Scientist: The target is a GFA family protein from Alphaproteobacteria: MTEVTCHCGAVHLTVPQAPTEVTECNCSVCRRLGARWAYYTPSEVSVAQVGSTHPYVWGDRMLAFHRCRRCGCVTHWQSLSVQPRMAINARMIDGLDWTKVRIRQFDGDKTWAYLETPGGEAHIA

The starting nanobody, numbered sequentially along its chain, is: QVQLVESGGGLVQAGGSLRLSCAASGSISSISIEGWYRQAPGKERELVAAIIIEYGETYYADSVKGRFTISRDNAKNTVYLQMNSLKPEDTAVYYCAALDVTTLKFYWGQGTQVTVSS

Predicted structure:
């Protein structure tokens, strides 16, 4: 079990295991958040703190970004589409060893596709 | 448990209007977003409009902007979709949905058919 918490502790989620891969999206919301998204199905995510978040839905109307009502941290998003998709902000995981996490760059601003890194993979914490 | 009941669907001529209603009941205190979705035969279900309950901010798919309006009566726990200037391509089953922030689950209504004839 891996714990996902906002800075003040009011928003507390758990997931089965720490992520080994995260996504940095360059769209206008995500670049301002500085978020590193780890994908889980909604059934994999348990909510420990009830009623602690406030959603922000932006532009593409596909994603609801949940932010802590007290400290403002964005802990997760959920897709408003029928296909169950959500992501946890892995920056909310204390003690994550970033040297063991693949960080992928996603072009959410224009192409809606991952940006490939020539010559192989690098894990930057 | 959250129950969502839609009403107001039907057959209408192109250029006409319909108003859909969705009444929510049950454990609704943690519902943060309500929306309308639609599914035409052979197509995926898609978001039409959404409303953030707390402050009333609304969102629309590009295909319906300027024609459809989502609104909510907080006293009745009812969300509405006013559909004006209807086109044959708006023909679909329309579903009400609600997002519960405490369980991360979507709740769905049974759907209501909207048919727009030319």
């Amino acid at each position: 079990m891996t714990e996902v918490t906002c800075h003040c502790g009011a928003v507390h989620l758990t997931v089965p295991q720490a992520p080994t891969e995260v996504t940095e999206c360059n769209c206008s919301v995500c670049r301002r958040l500085g978020a590193r998204w780890a994908y889980y199905t909604p059934s994999e995510v348990s909510v420990a703190q009830v009623g602690s978040t406030h959603p922000y839905v932006w532009g593409d109307r596909m994603l609801a970004f949940h932010r802590c009502r007290r400290c403002g941290c964005v802990t997760h998003w959920q897709s408003l589409s029928v296909q169950p998709r959500m992501a946890i902000n892995a920056r909310m995981i204390d003690g994550l060893d970033w040297t063991k996490v693949r960080i992928r760059q996603f072009d959410g601003d224009k192409t809606w596709a991952y940006l490939e890194t020539p010559g192989g993979e690098a894990h930057i914490a | 448990q959250v129950q969502l009941v839609e009403s107001g669907g039907g057959l209408v001529q192109a250029g006409g209007s319909l108003r859909l209603s969705c009444a929510a009941s049950g454990s609704i205190s943690s519902i943060s977003i309500e929306g309308w979705y639609r599914q035409a035969p052979g197509k995926e279900r898609e978001l039409v409009a959404a409303i953030i309950i707390e402050y009333g901010e609304t969102y629309y798919a590009d295909s319906v902007k300027g024609r459809f309006t989502i609104s909510r009566d907080n006293a009745k726990n009812t969300v509405y979709l006013q559909m004006n200037s209807l086109k044959p391509e708006d023909t679909a089953v329309y579903y009400c949905a609600a997002l519960d922030v405490t369980t991360l689950k979507f709740y769905w209504g049974q759907g209501t058919q909207v048919t727009v004839s030319s």

Colleague: All structures and binding effects here are computed, and none is measured.

Scientist: What does I52F do in the binder's CDR2?

Colleague: That mutant is predicted to bind far worse than the starting design. I52 rests against the target's P55 and V57, whereas phenylalanine leaves no reliable model of the complex. The rigid ring may be too large for that spot. The starting design remains the incumbent.

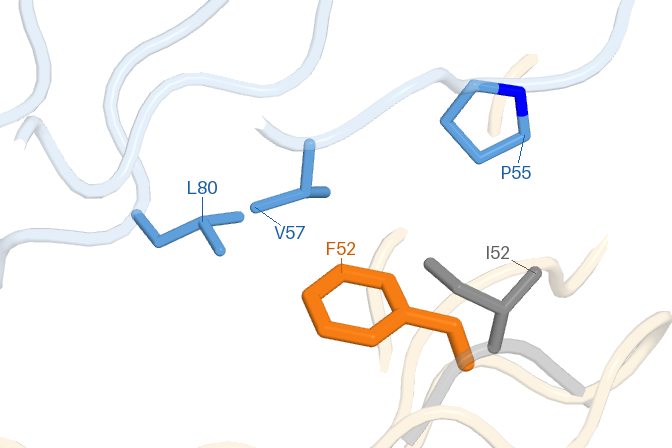
I52F beside target P55, V57 and L80, with the old side chain gray, the new one orange and target residues blue. Throughout, dashed lines are the polar contacts of just the one model drawn; the text counts only contacts that most of the models share.

Scientist: What about E54T+Y59Q, also in CDR2?

Colleague: The pair is predicted to bind worse and is dropped. Binder E54 forms a salt bridge with target R69, which the short, neutral threonine hardly reaches. Q59 keeps tyrosine's contact with target V57, adding a hydrogen bond to its backbone and packing against M62. Meanwhile, the binder's D62 comes near the target's similarly charged D60. Losing the salt bridge could outweigh the gains, but the two mutations aren't tested separately.

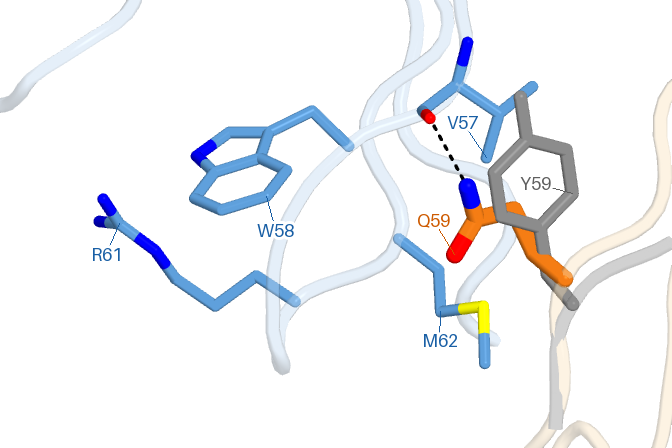
Y59Q with target V57, W58, R61 and M62.

Scientist: And Y55M in the same loop?

Colleague: Predicted binding is about the same, so the incumbent stays. The tyrosine lies against target H54, while methionine only grazes it, and the binder's framework R45 loses contact with target V82. That suggests the tyrosine's packing contributes little.

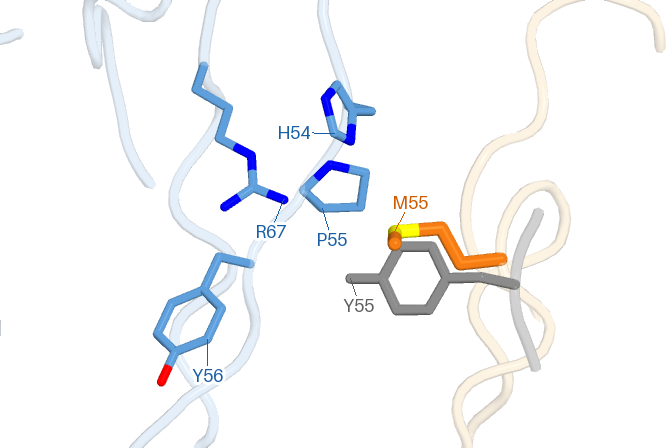
Y55M near target H54, P55, Y56 and R67.

Scientist: How does L99P in CDR3 fare?

Colleague: It is predicted to bind far more tightly and becomes the incumbent. Leucine packs against target Q78, whereas proline only skims Q78 and L80, so the benefit seems to lie further along the loop. Binder T102 gains a backbone-to-backbone hydrogen bond with target V47, binder V101 meets target V50, and binder L104 trades contact with V47 for P42. Proline restricts the backbone and may hold CDR3 in a shape that fits this surface.

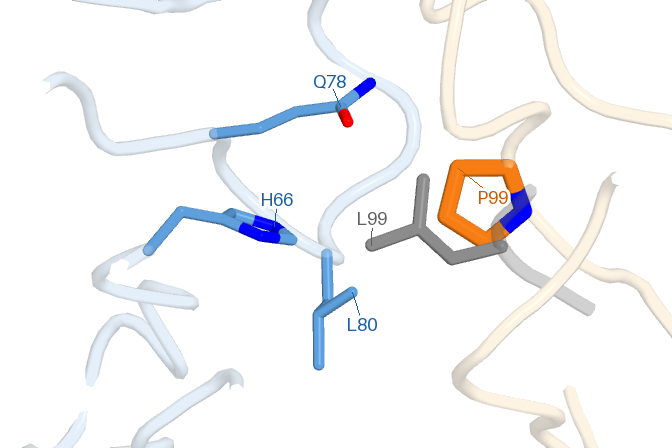
L99P with target H66, Q78 and L80.

Scientist: With P99 in place, what does Y55D do?

Colleague: This mutant is predicted to bind better, and it is carried forward. Where tyrosine only packs against target H54, aspartate also hydrogen-bonds to it. The neighbouring binder E54 gains packing and a hydrogen bond with that histidine too, although binder V101 leaves target V50. A carboxylate is a good acceptor for a histidine's ring NH, which may be what tyrosine and methionine fail to supply.

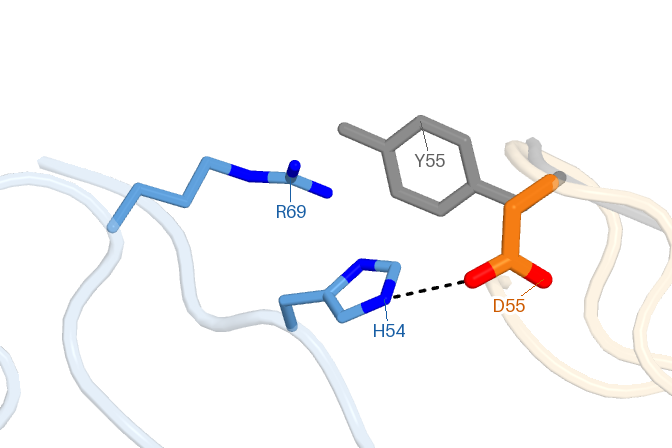
Y55D near target H54 and R69.

Scientist: What happens with I52W+E54L?

Colleague: Binding is predicted to be much weaker, and the incumbent holds. Binder I52 contacts target P55, and binder E54 engages both H54 and R69, but the mutant has no dependable placement on the target. Tryptophan may crowd the site, as phenylalanine might, and leucine cannot form a salt bridge. Either could be responsible.

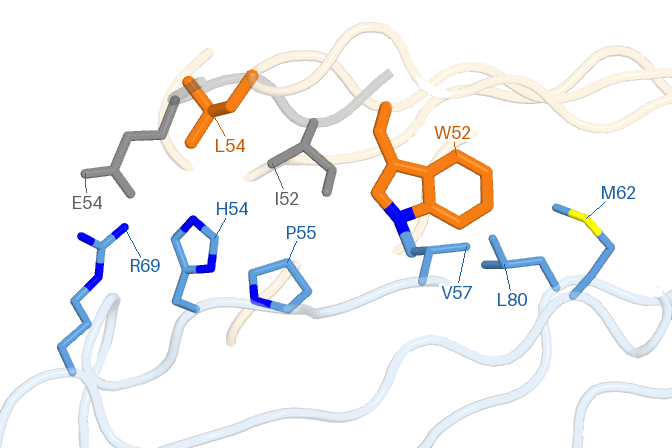
I52W+E54L with target H54, P55, V57, M62, R69 and L80.

Scientist: And S32A+Y59N, spanning CDR1 and CDR2?

Colleague: Together they are predicted to bind more tightly, giving a new incumbent. Alanine sits against target P55 just as serine does. In the previous incumbent, Y59 packs on target V57 and M62 and hydrogen-bonds to the V57 backbone; asparagine keeps the packing without that bond. Binder I52 also regains contact with V57. Nonpolar alanine may suit the proline ring, or the smaller asparagine may let CDR2 settle closer, but neither can be credited alone.

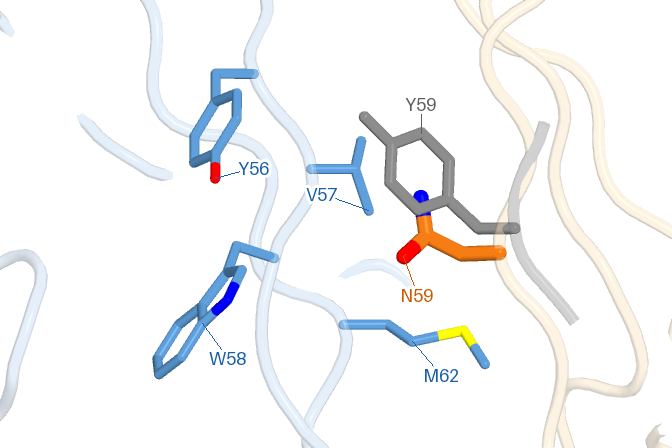
Y59N beside target Y56, V57, W58 and M62.

Scientist: What if P99L restores the original leucine?

Colleague: The reversion is predicted to bind far worse, so proline stays. Leucine recovers the packing on target Q78 that proline largely lacks. However, binder T102 loses its backbone bond to V47, binder L104 leaves P42, and framework W108 leaves V82. This supports the idea that the position matters mainly through loop shape.

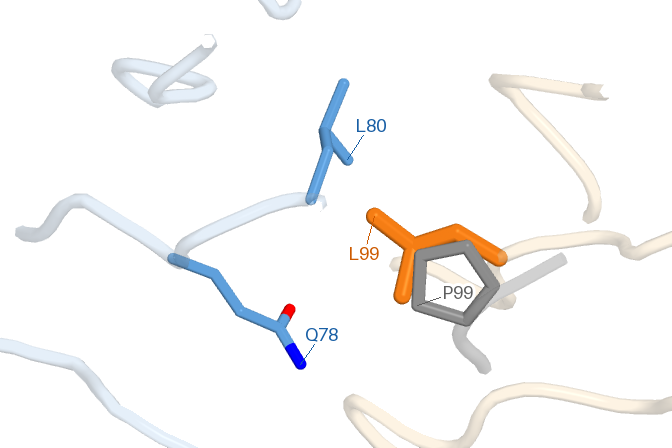
P99L next to target Q78 and L80.

Scientist: How about I33F+I52T?

Colleague: Much weaker binding is predicted, and neither mutation is kept. In CDR1, F33 retains isoleucine's contacts with target P55 and L80 and reaches A64 as well, while binder P99 now packs on Q78. But T52 scarcely meets P55 and V57, both of which I52 covers. Threonine may be too small and polar for this hydrophobic patch, though the phenylalanine could also contribute to the loss.

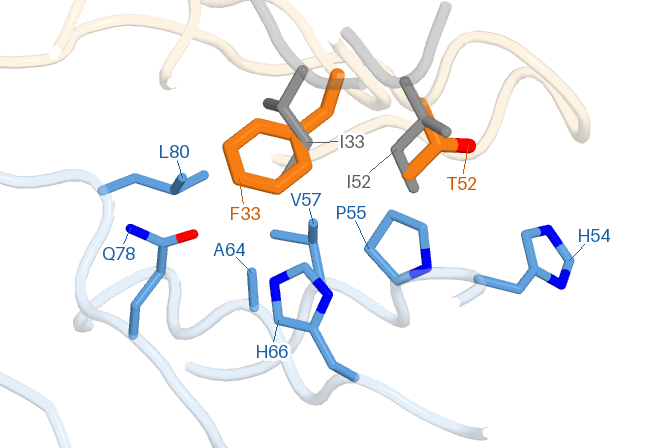
I33F+I52T among target H54, P55, V57, A64, H66, Q78 and L80.

Scientist: What comes of D55S+T102W?

Colleague: That combination is predicted to bind far more weakly, leaving the incumbent in place. Serine loses aspartate's hydrogen bond to target H54 and hardly contacts it. In CDR3, tryptophan keeps threonine's packing on target Q49 and V50 but loses both the packing and the backbone bond with V47. Its bulk may push the backbones apart. With both loops affected, the cost can't be divided between them.

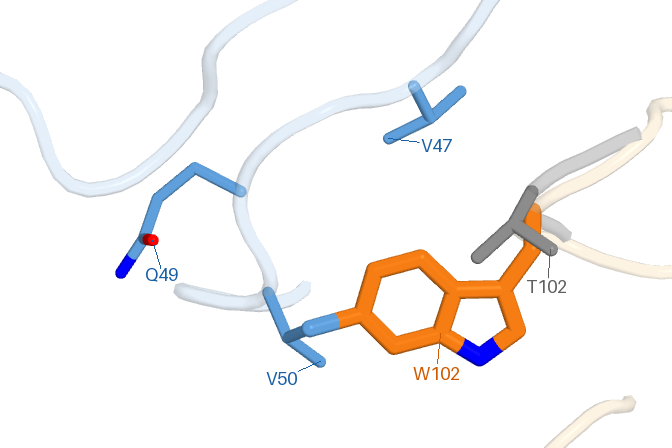
T102W with target V47, Q49 and V50.

Scientist: And F106Q on its own?

Colleague: It is predicted to bind much worse and is set aside. Binder F106 packs against target L80, whereas glutamine only brushes L80 and S81. Binder W108 also loses target V82, although binder D55 adds packing on H54. A polar amide is probably a poor substitute for an aromatic ring against leucine.

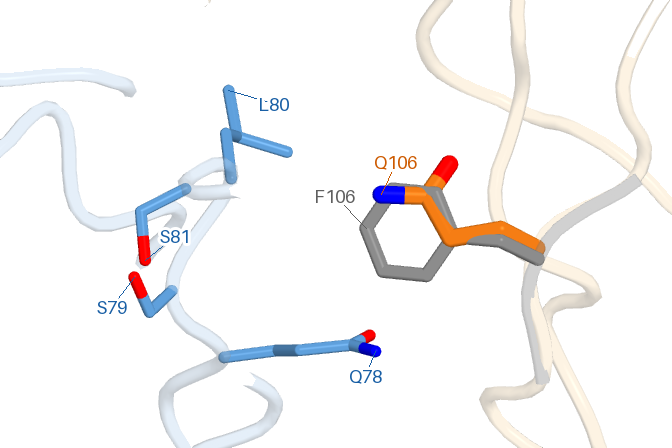
F106Q near target Q78, S79, L80 and S81.

Scientist: What does S30T do in CDR1?

Colleague: The prediction is essentially unchanged, and the incumbent keeps its serine. Both side chains make only glancing contact with target V50, so the extra methyl group seems to have little to do at this edge of the interface.

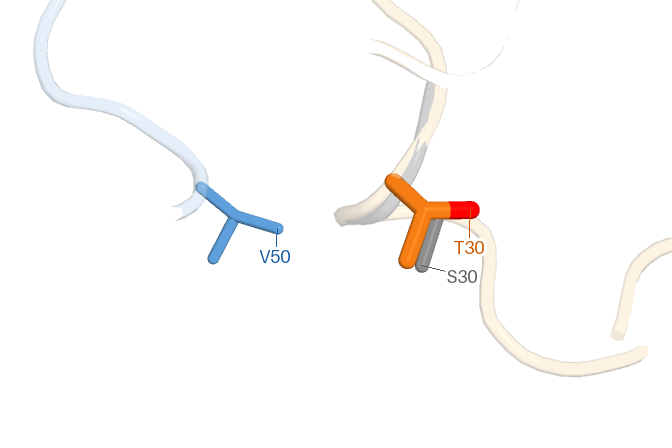
S30T near target V50.

Scientist: Suppose D55Y+N59Y brings back both original tyrosines?

Colleague: The mutant is then predicted to bind more weakly, so D55 and N59 stay. Y55 packs against target H54 but lacks aspartate's hydrogen bond, while Y59 contacts target V57 and M62 as asparagine does. The lost bond is a plausible cause, given the earlier result for Y55D alone, though this pair leaves the contribution of N59 unsettled.

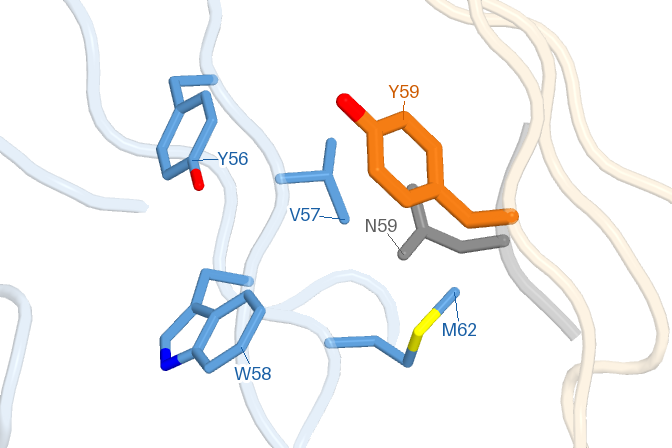
N59Y with target Y56, V57, W58 and M62.

Scientist: What about E54S+L104M?

Colleague: Worse binding is predicted, and the incumbent stands. Serine hydrogen-bonds to target H54 but gives up glutamate's packing there and its salt bridge with R69. Methionine preserves leucine's packing on target P42, V45, Q78 and M86, along with the backbone hydrogen bond to Q78. Even so, binder T102 loses its backbone bond to V47. Either the missing charge or a shift in CDR3 could explain the decline.

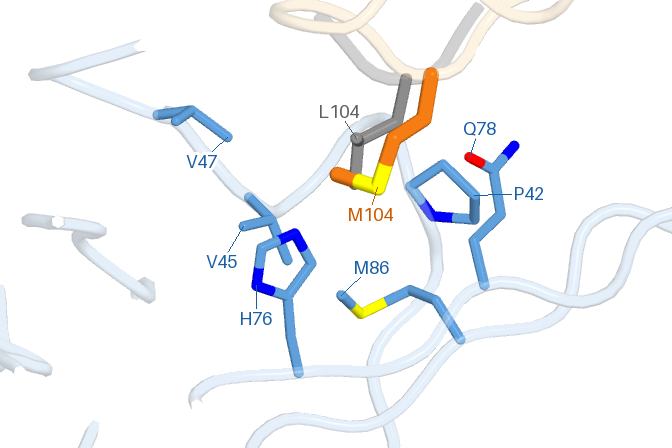
L104M among target P42, V45, V47, H76, Q78 and M86.

Scientist: How does T103V in CDR3 turn out?

Colleague: It is predicted to bind far worse and isn't retained. Threonine only grazes target P42 and V45, and valine makes no consistent contact, so direct contacts explain little. Next door, though, binder L104 loses its packing on P42 and Q78 and its backbone bond to Q78. Since the two side chains are similar in shape, threonine's hydroxyl may help organize the loop.

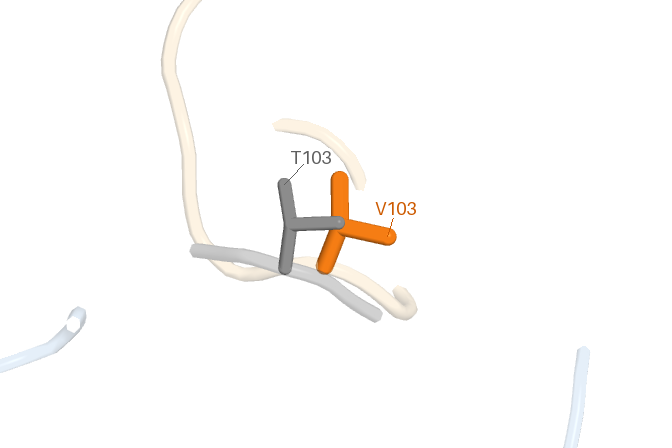
T103V, with no target residue close enough to be drawn.

Scientist: And P99M+L104G?

Colleague: This mutant is predicted to bind much more weakly, so the incumbent is unchanged. Methionine packs on target Q78 and L80 more than proline does, and binder V101 reaches target H66. Glycine, however, loses nearly all of leucine's contacts, including the backbone bond to Q78. Binder T102 loses its bond to V47, and binder A32 leaves P55. Removing proline and adding glycine probably loosens the loop, besides leaving a gap where the leucine sat.

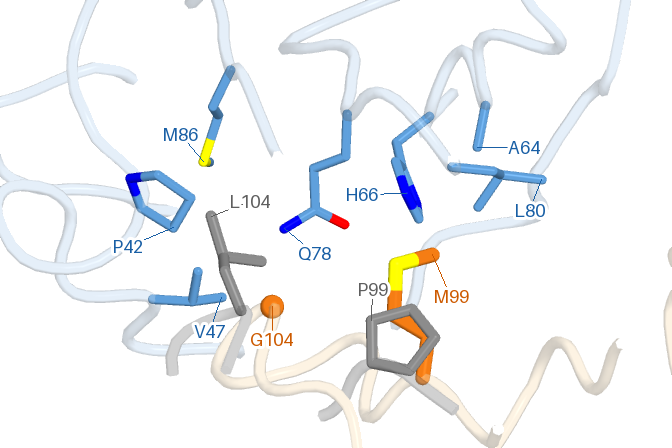
P99M+L104G with target P42, V47, A64, H66, Q78, L80 and M86.

Scientist: What does L104N do by itself?

Colleague: It is predicted to bind about as well as the incumbent, which keeps its leucine. Asparagine retains the packing on target P42 and M86 and the backbone bond to Q78. It gives up packing on V45 and Q78 but hydrogen-bonds to the backbones of P42 and V45. Those polar contacts seem to compensate, so this position need not be hydrophobic.

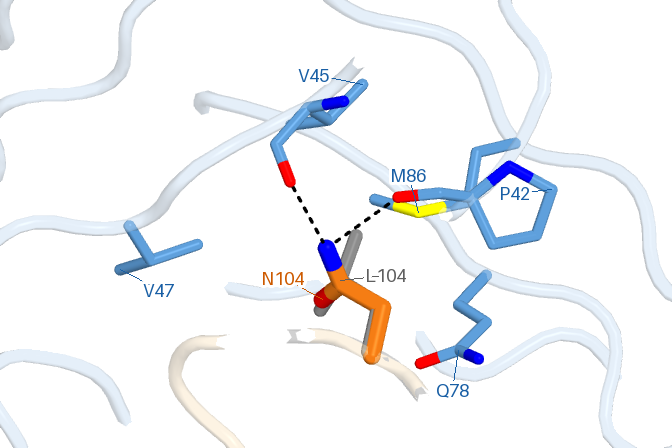
L104N beside target P42, V45, V47, Q78 and M86.

Scientist: Which design is best overall?

Colleague: The one carrying S32A+Y55D+Y59N+L99P. It is predicted to bind far better than the starting design, with a confidently modelled interface. Its sequence is: QVQLVESGGGLVQAGGSLRLSCAASGSISSIAIEGWYRQAPGKERELVAAIIIEDGETNYADSVKGRFTISRDNAKNTVYLQMNSLKPEDTAVYYCAAPDVTTLKFYWGQGTQVTVSS

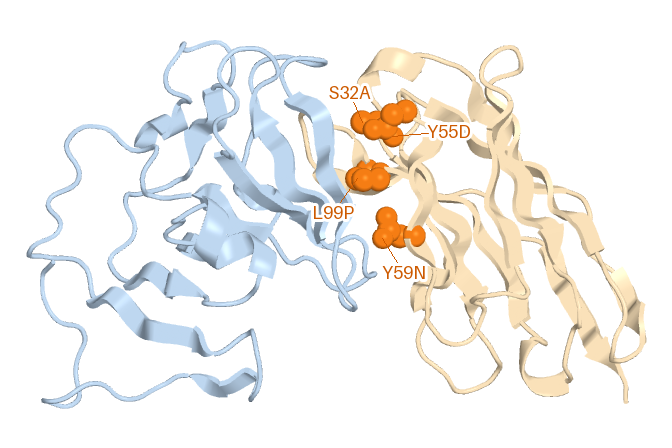
The final complex, with the target pale blue, the binder pale orange and the side chains that differ from the start as orange spheres.

Scientist: So what does this target want from a binder?

Colleague: The predictions favor a well-shaped CDR3. Binder P99 and T103 hardly contact the target, yet they appear to position T102 for its backbone bond with target V47, and L104 for its backbone bond with Q78 and its packing on P42, V45 and M86. Position 104 accepts either leucine or a similarly sized asparagine.

They also favor hydrophobic cover for target L80 and V82. The binder's aromatic F106 lies against L80, joined by I33 and framework Y37, while W108 covers V82. Target P55 and V57 suit a medium-sized aliphatic residue, binder I52. Beside that patch, acidic side chains do well, with binder D55 hydrogen-bonding to target H54 and binder E54 pairing with R69. The small A32 and N59 are favored as a pair.

On the binder, the predictions argue against aromatic bulk at 52, leucine at 99, valine at 103 and glutamine at 106. Losing the charge at 54, shrinking 52, enlarging 102 and putting glycine at 104 also look unfavorable, though each appears only alongside another mutation. Above all, avoid extra local packing that costs CDR3 its backbone hydrogen bonds to the target.